Engineer: This site on the dTMP kinase of Acanthamoeba castellanii medusavirus mixes a strand edge with hydrophobic patches and charged side chains. How does a 69-residue minibinder accommodate all that?

The target is: MTTKRGLFIAFEGIDGSGKTTQMQRCAGAIFAADKSNEVLMSREPTRHFRETLARMLANDAAPTAIADGFVQDRRRHVAEIIEPALSSGVHVLCDRYMLSTMAYQSVQGVDADALWDMHAGVLQPDLTIIFHCDPAIAARRLRARGGSDAFDRDDELQRKVHRAYLAMAAYLGIAANMNLEIVDASKSPDDVSAHVSKLVLEFLANNKED

The starting binder is: ESDYLIPEANGDHLHIREATEEEVEAAEEEGLLYDQDFTEADIWDVLEELLRRRRDGEPPFFAFRFRPR

Computed backbone of the complex, before any changes:
Amino acid sequence: MTTKRGLFIAFEGIDGSGKTTQMQRCAGAIFAADKSNEVLMSREPTRHFRETLARMLANDAAPTAIADGFVQDRRRHVAEIIEPALSSGVHVLCDRYMLSTMAYQSVQGVDADALWDMHAGVLQPDLTIIFHCDPAIAARRLRARGGSDAFDRDDELQRKVHRAYLAMAAYLGIAANMNLEIVDASKSPDDVSAHVSKLVLEFLANNKED
Amino acid sequence: ESDYLIPEANGDHLHIREATEEEVEAAEEEGLLYDQDFTEADIWDVLEELLRRRRDGEPPFFAFRFRPR
Repeated sequence: MTTKRGLFIAFEGIDGSGKTTQMQRCAGAIFAADKSNEVLMSREPTRHFRETLARMLANDAAPTAIADGFVQDRRRHVAEIIEPALSSGVHVLCDRYMLSTMAYQSVQGVDADALWDMHAGVLQPDLTIIFHCDPAIAARRLRARGGSDAFDRDDELQRKVHRAYLAMAAYLGIAANMNLEIVDASKSPDDVSAHVSKLVLEFLANNKED
Repeated sequence: ESDYLIPEANGDHLHIREATEEEVEAAEEEGLLYDQDFTEADIWDVLEELLRRRRDGEPPFFAFRFRPR
């Protein structure tokens, strides 16, 4: 008998939405349900692509070239890390995935159909969780953490990306039949964790029976 | 069975699983047993530290307490 395949869950949202904290708490909920679970936590862009991405941005690369770079990084990430983990029965929680590319590059003017076409054959998550957070709340959370990133942040860009996440989620729900869940991330971290835990643990329970 | 989780770094990701009793004992002996809940740690800082330890020849592991609520 082969090992039951792990679940692949993507965590999406603007910076300051709390998605990384909730991903960690989600891993905690998975272990609380069964300590024999194993969890792989990863993020995109991977280390392999980050230096290339920085050079592309410094040279004002076309948004389509940037999107293609993310998708190529994603294919490598799946082949080398995500798929082997899933095949071994390890659950994968990924901080940013294909919806990030759809949202950010659509704001840069790349057509949704073109972005989706670039993803031909790319592994879809079993579940994508979108942490919906008012950009003003997200910005306040980032400033409370300190650091120059909060002051360098383009508020207008983040408002556009916020709206684009919802638009691209609707798009992928139709075009790809993607399993997407929107969570109100303006609530307290504990309330958000309760919602995320319920979604993920129900998903795990249903798949365990098969 | 233990009350601890052990993160393992592998390039760009952390693989997290229950620590064995032997791993808890080894971590305790090396002073690498942490009472901090792993959900409160910055996991990306944990990744970078584990990678640094491997590069520098230090024990490339530690265990975090897990207290489900």

Analyst: The structures are computed rather than measured, as is every judgment that a mutation strengthens, weakens or preserves binding. At the start, the binder's second strand pairs with target V39 and M41, while its second helix lies against target M23, Q24 and M41 through R43.

Engineer: Binder E1, at the chain tip, touches target K35. Binder H15, in the second strand, hydrogen-bonds to target E38 and rests against V90. Is E1D with H15N expected to enhance or reduce affinity?

Analyst: It is expected to reduce it. D1 forms a salt bridge with target K35, while N15 keeps the hydrogen bond but packs against target L40 instead of E38 and V90. Losing the ring's packing may outweigh the new charge pair.

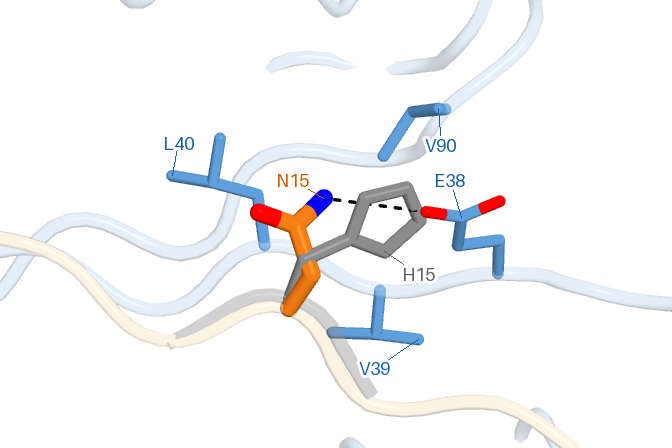
Binder H15N near target E38, V39, L40 and V90, with the old side chain gray, the new one orange and target residues blue. Each close-up shows one of several predicted models, with close polar atoms joined by dashes; a bond that most other predictions lack is treated as absent in the text.

Engineer: Identify the impact of E1Q with L47Q. Binder E1 touches target K35, and L47, in the second helix, grazes target R47.

Analyst: Predicted binding strength decreases. Q1 has no stable contact, and Q47 only brushes target R43. Removing an acid near a lysine could contribute, as could making a hydrophobic helix position polar.

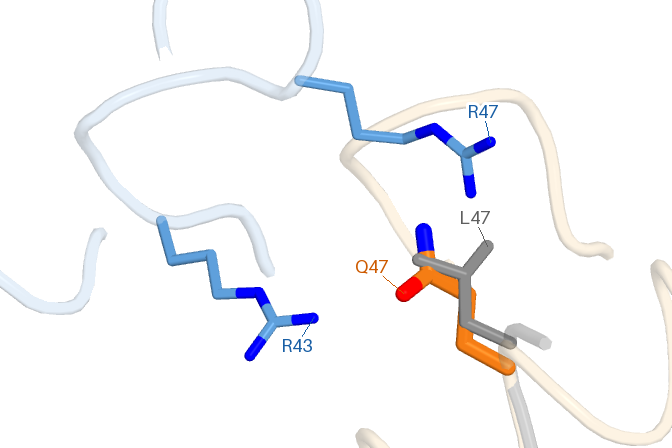
Binder L47Q beside target R43 and R47.

Engineer: In the binder's loops, F38 lies against target A27, G28 and F31, and P68 against target A32. Does the variant with F38L and P68M bind more tightly than the start?

Analyst: No, predicted binding is essentially unchanged, so the start stays. L38 only skims target Q24 and F31, while M68 reaches target K35. That contact may offset the lost packing, or neither position may matter much.

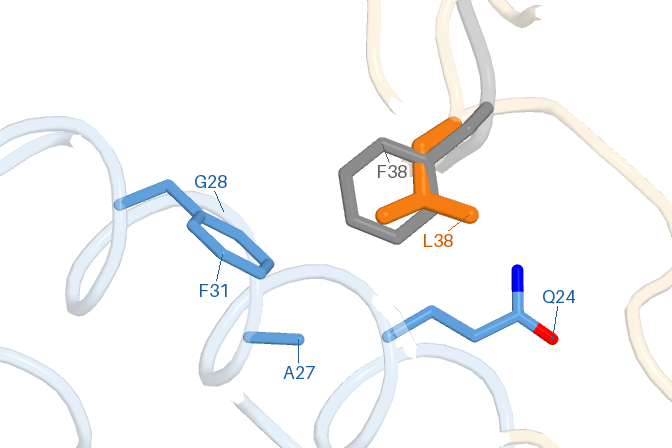
Binder F38L with target Q24, A27, G28 and F31.

Engineer: Binder loop residue G11 grazes target R47, and E18, in the second strand, forms a salt bridge with target K35. Should G11E with E18H enhance or reduce affinity?

Analyst: It is expected to enhance it, making this the best design so far. E11 makes a backbone hydrogen bond to target R47. H18 packs against target F31 and K35 and hydrogen-bonds to the K35 backbone. Binder D3 takes over the salt bridge, though binder S2 loses its bond to K35. The gain may come from added packing with the lysine still paired, but neither mutation is isolated.

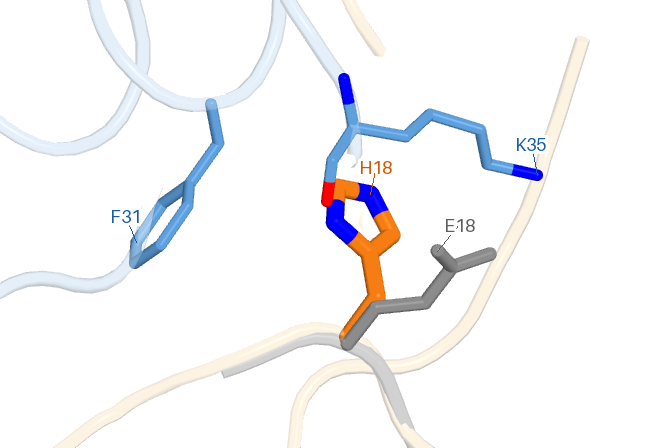
Binder E18H beside target F31 and K35.

Engineer: With those carried forward, what is the impact of I43F with E48G? In the binder's second helix, I43 contacts target Q24 and M41, and E48 pairs with target R47.

Analyst: Computed binding strength decreases. F43 retains only the M41 contact, and G48 has no stable partner. The lost salt bridge is a plausible cause, although glycine can also loosen a helix and phenylalanine may fit poorly.

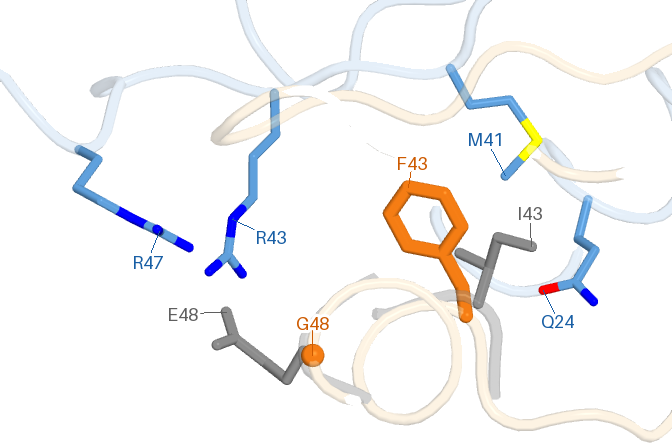
Binder I43F and E48G with target Q24, M41, R43 and R47.

Engineer: Binder H18 sits against target F31 and K35, and W44, in the second helix, against target M23, S42 and R43. Does H18E with W44R bind more tightly than the best design so far?

Analyst: No; predicted binding is far weaker, and the binder shifts position. R44 lies against target Q24, and E18 keeps only its packing with target K35. Since the start also has E18, I suspect mainly the tryptophan's replacement, which trades a broad ring for a positive charge near target arginines.

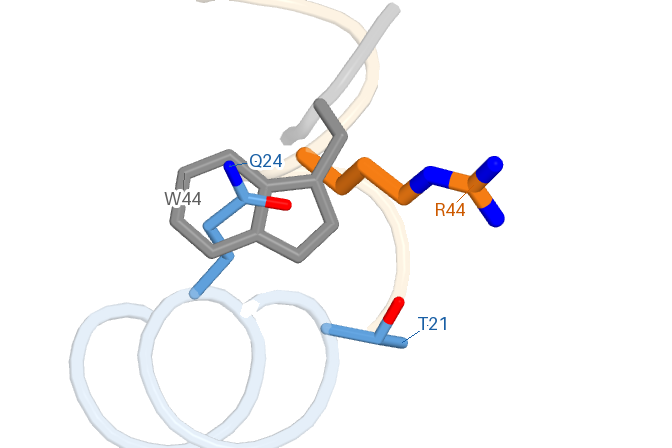
Binder W44R near target T21 and Q24, with the old binder laid onto the new pose.

Engineer: Binder D3, in the first strand, pairs with target K35, while L47 brushes target R43 and R47. Is D3E with L47M expected to be enhancing or reducing?

Analyst: It is expected to be neither, and is not kept. E3 preserves the salt bridge, and M47 has the same faint contacts. Each mutation conserves its side chain's character, which probably explains the tolerance.

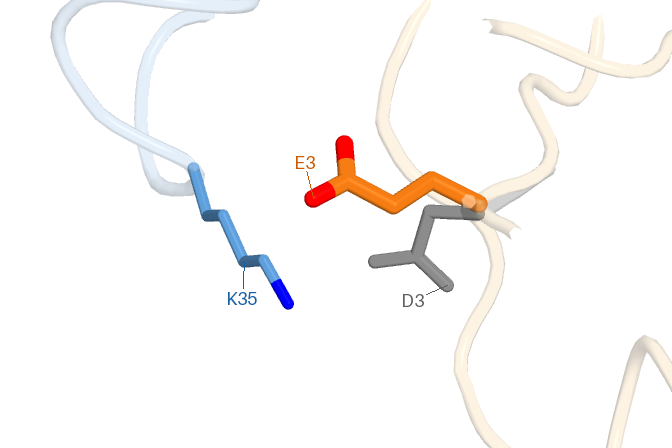
Binder D3E beside target K35.

Engineer: Identify the impact of E11M with E48R. Both binder residues engage target R47, E11 through a backbone hydrogen bond and E48 through a salt bridge.

Analyst: Modelled binding strength decreases. M11 keeps the bond and adds packing against R47, but R48 loses the bridge and puts a positive charge near target R43. The reversal seems the likelier cause, despite a new bridge between binder R69 and target D190.

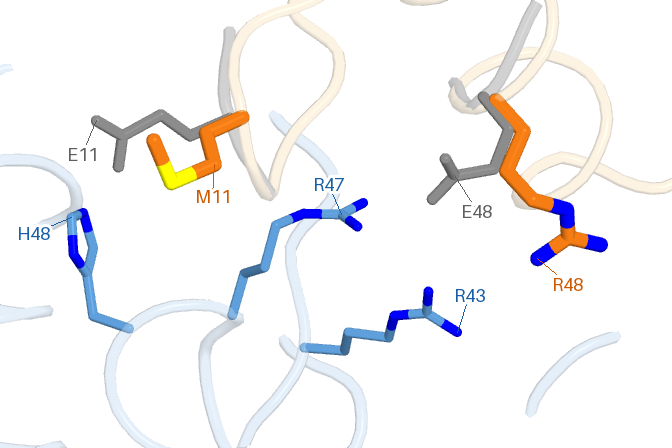
Binder E11M and E48R with target R43, R47 and H48.

Engineer: In the binder's second strand, I16 packs against target F31 and M41 and pairs backbones with V39, while R17 leans on target E38. Does I16T with R17Q bind more tightly?

Analyst: No; it is predicted to be far weaker. No reliable placement emerges, so its contacts are unknown. A smaller, polar threonine may undermine the hydrophobic support for strand pairing, though R17Q could contribute.

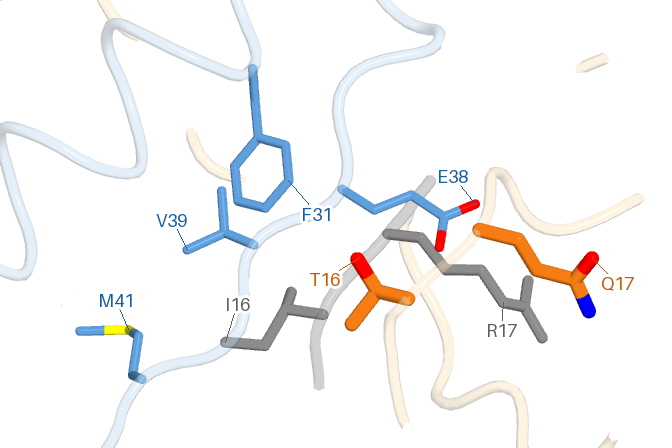
Binder I16T and R17Q, laid onto the earlier design's pose, near target F31, E38, V39 and M41.

Engineer: Binder E11 has its backbone bond to target R47, and L14, in the second strand, pairs backbones with target M41. Would E11I with L14R enhance or reduce affinity?

Analyst: A large reduction is expected, with the binder's position too uncertain to assign contacts. Arginine can make the same backbone bonds as leucine, so its long, charged side chain may instead disturb the strand's seating. E11I cannot be excluded.

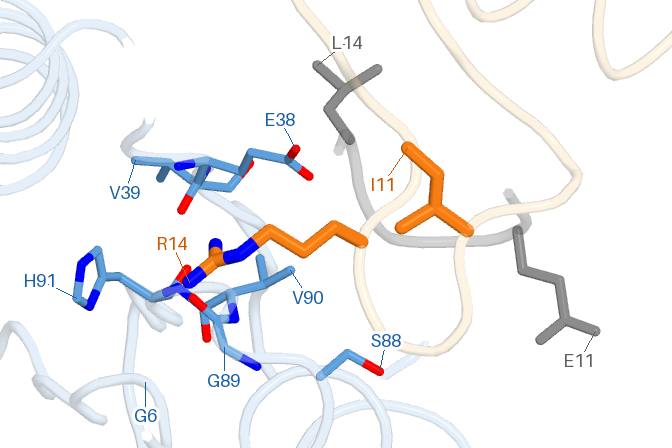
Binder L14R and E11I, laid onto the earlier design's pose, with target E38, V39, V90 and H91.

Engineer: What is the impact of E11K with I16L? Binder E11 bonds to target R47, and I16 contacts target F31, V39 and M41.

Analyst: Predicted binding strength decreases. K11 loses the backbone bond and only grazes target R47 and E80, whereas L16 keeps isoleucine's contacts. Lysine may be unwelcome beside arginine, though leucine's different branching could also cost something.

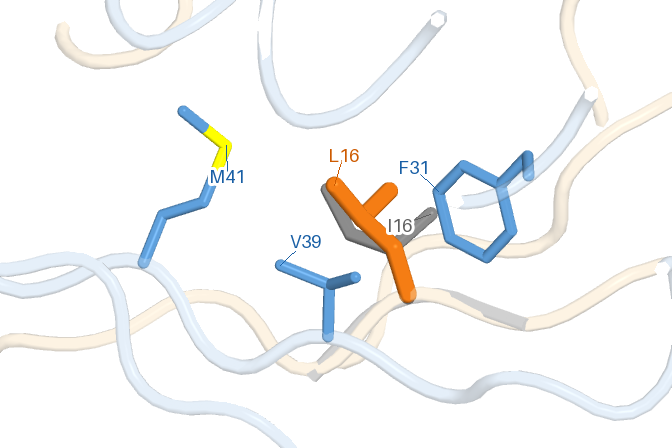
Binder I16L with target F31, V39 and M41.

Engineer: Binder loop residue T39 rests on target R25, and L51, in the second helix, skims target R47. Does T39E with L51I bind more tightly?

Analyst: Yes, it is predicted to, and it becomes the best design so far. E39 only brushes target Q24, and I51 still skims R47. Binder H18 moves its hydrogen bond to the backbone of target F31, while some strand packing is lost. These contacts do not explain the gain.

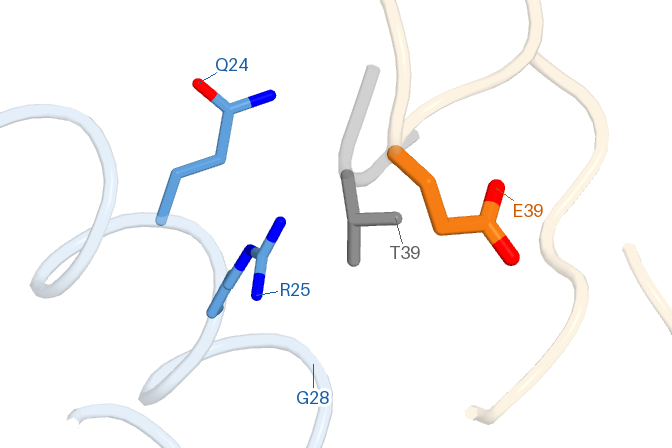
Binder T39E near target Q24, R25 and G28.

Engineer: From that design, is E39S with F66M expected to be enhancing or reducing? Binder E39 brushes target Q24, and F66, in the third strand, covers target G28, F31 and A32.

Analyst: It is expected to be reducing. S39 makes faint contact with target Q24 and R25, and M66 keeps F31 and A32 but loses G28. A flat ring may cover the helix surface at that glycine better, though the lost acid could also matter.

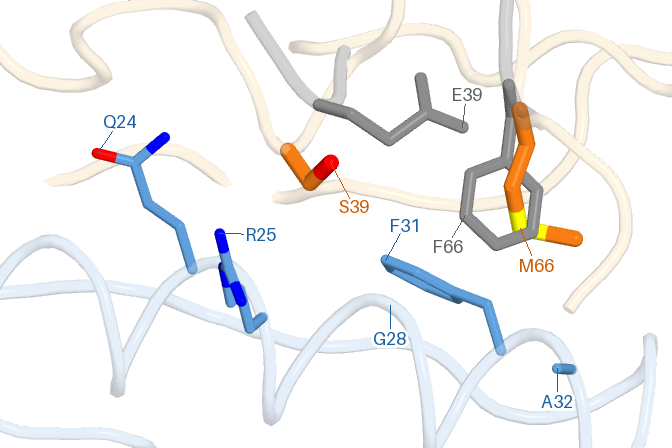
Binder F66M and E39S with target Q24, R25, G28, F31 and A32.

Engineer: Identify the impact of L5R with I16L. Binder L5, in the first strand, and I16 both touch target F31, and I16 pairs with target V39.

Analyst: Computed binding strength falls sharply. Both new residues still touch F31, and L16 keeps the pairing and adds target M41, but binder H18 loses its hold on F31. Charge beside that hydrophobic patch may be costly. However, I16L appears in both this and an earlier weakened variant, so it remains suspect.

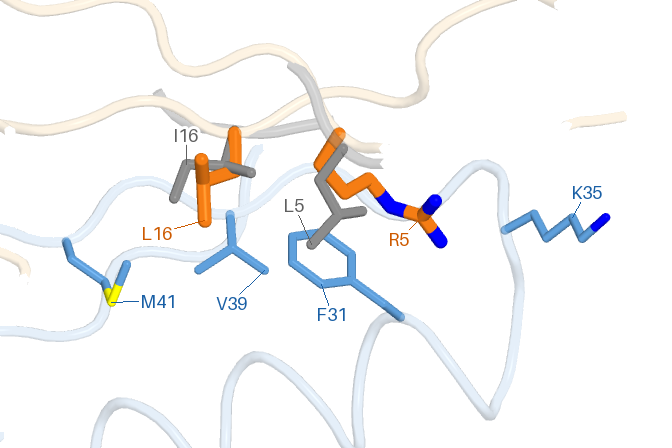
Binder I16L and L5R with target F31, K35, V39 and M41.

Engineer: Binder N10, in the first strand, and A26, in the first helix, have no lasting target contacts. Does N10V with A26E bind more tightly?

Analyst: No, modelled binding is about the same, and neither is kept. V10 meets target L40, while E26 stays free. Binder E11 trades its bond to target R47 for contacts with target H48, R76 and I81, and binder D12 loses contacts, so gains and losses may cancel.

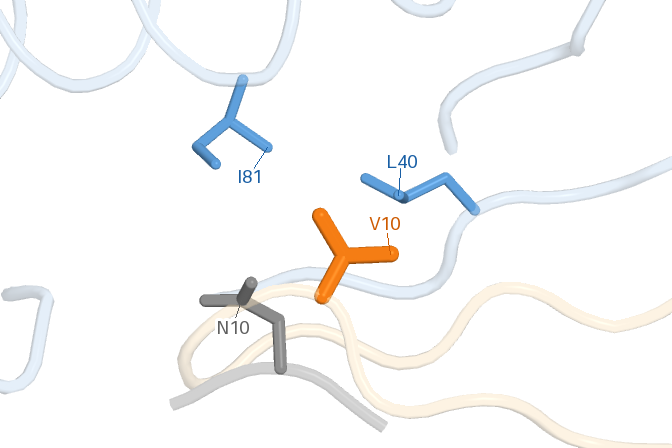
Binder N10V near target L40 and I81.

Engineer: Binder H13, in the second strand, lies against target L40, S42 and I81, and W44 against target M23, M41, S42 and R43. Should H13Q with W44S enhance or reduce affinity?

Analyst: It is expected to reduce it greatly. Q13 keeps S42 and I81 and adds a hydrogen bond to S42, but S44 has no stable contact. Serine is probably too small to replace the ring, consistent with the result for the W44R variant.

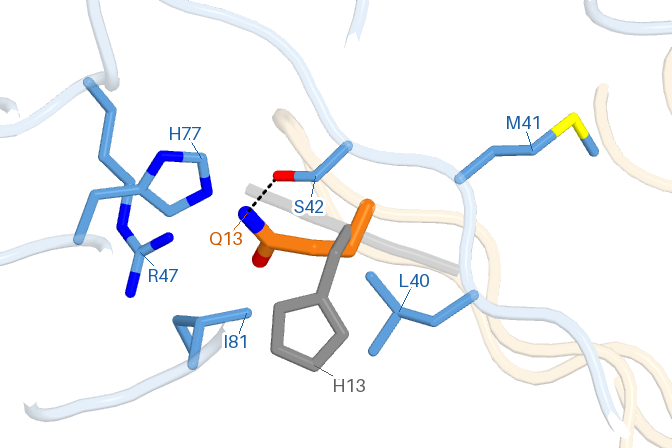
Binder H13Q with target L40, S42 and I81 among its neighbors.

Engineer: What is the impact of P7V with E49Q? Neither binder P7, in the first strand, nor E49, in the second helix, consistently touches the target.

Analyst: Predicted binding strength increases, giving a new best design so far. Neither new residue makes a lasting contact, but binder D12 gains salt bridges with target R47 and R50 as that binder loop gives up some backbone bonds. The effect is presumably indirect. Valine suits a strand better than proline, but E49Q may contribute too.

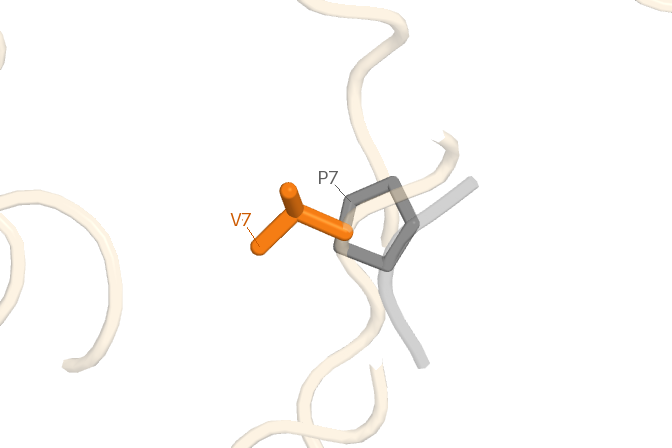
Binder P7V, with no target residue close enough to be drawn.

Engineer: In that design, binder E1 has no stable contact, and H13 rests against target L40, S42 and I81. Does E1M with H13D bind more tightly?

Analyst: No, predicted binding is essentially unchanged, so neither is kept. M1 grazes target K35. D13 keeps L40 and hydrogen-bonds to S42, which may compensate for the reduced packing.

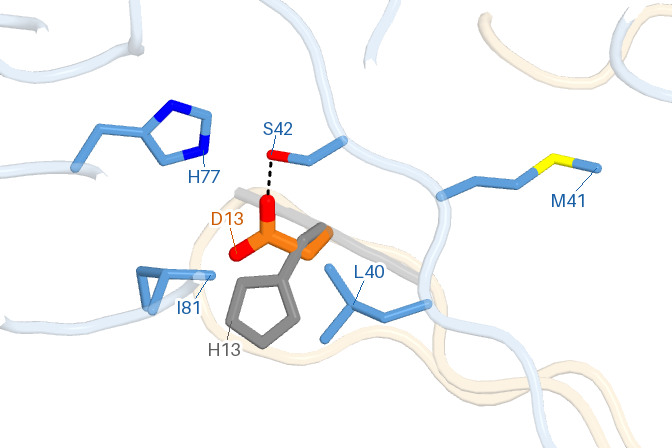
Binder H13D with target L40, M41, S42, H77 and I81.

Engineer: Which design is best overall?

Analyst: The one carrying P7V, G11E, E18H, T39E, E49Q and L51I. It is predicted to bind far better than the start, with a confidently modelled interface.

Its sequence is: ESDYLIVEANEDHLHIRHATEEEVEAAEEEGLLYDQDFEEADIWDVLEQLIRRRRDGEPPFFAFRFRPR

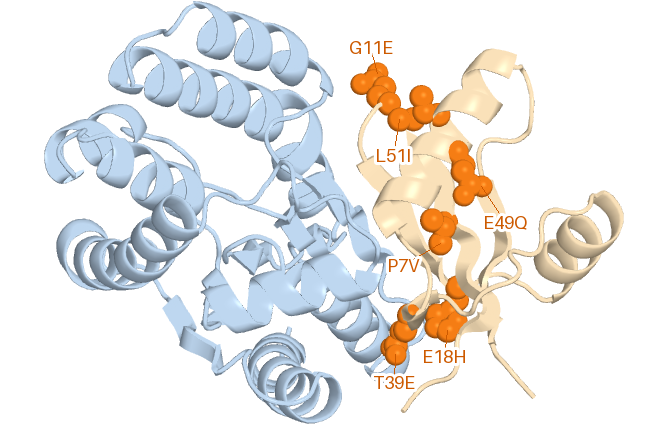
The final complex, with the target pale blue, the binder pale orange and side chains that differ from the start as orange spheres.

Engineer: What does this target want from a binder?

Analyst: The predictions favor a strand that pairs with target M41 and V39 through binder L14 and I16. Around target F31, they favor hydrophobic binder residues L5, I16 and F66, joined by the H18 ring. They also favor a large aromatic at binder position 44, where tryptophan covers target M23 and M41 through R43 and hydrogen-bonds to target D95.

Around that core, the favored design meets positive charges with acids: binder D3 at target K35, binder D12 at target R47 and R50, and binder E48 at target R43 and R47. Binder positions 13 and 38 look more tolerant, and position 3 accepts either acid.

Because the mutations come in pairs, individual roles remain inferences. Still, the predictions argue against replacing binder W44 with a small or charged residue, removing the acid at 48, altering the shape or polarity of I16, or placing positive charge at binder positions 5, 11 or 14.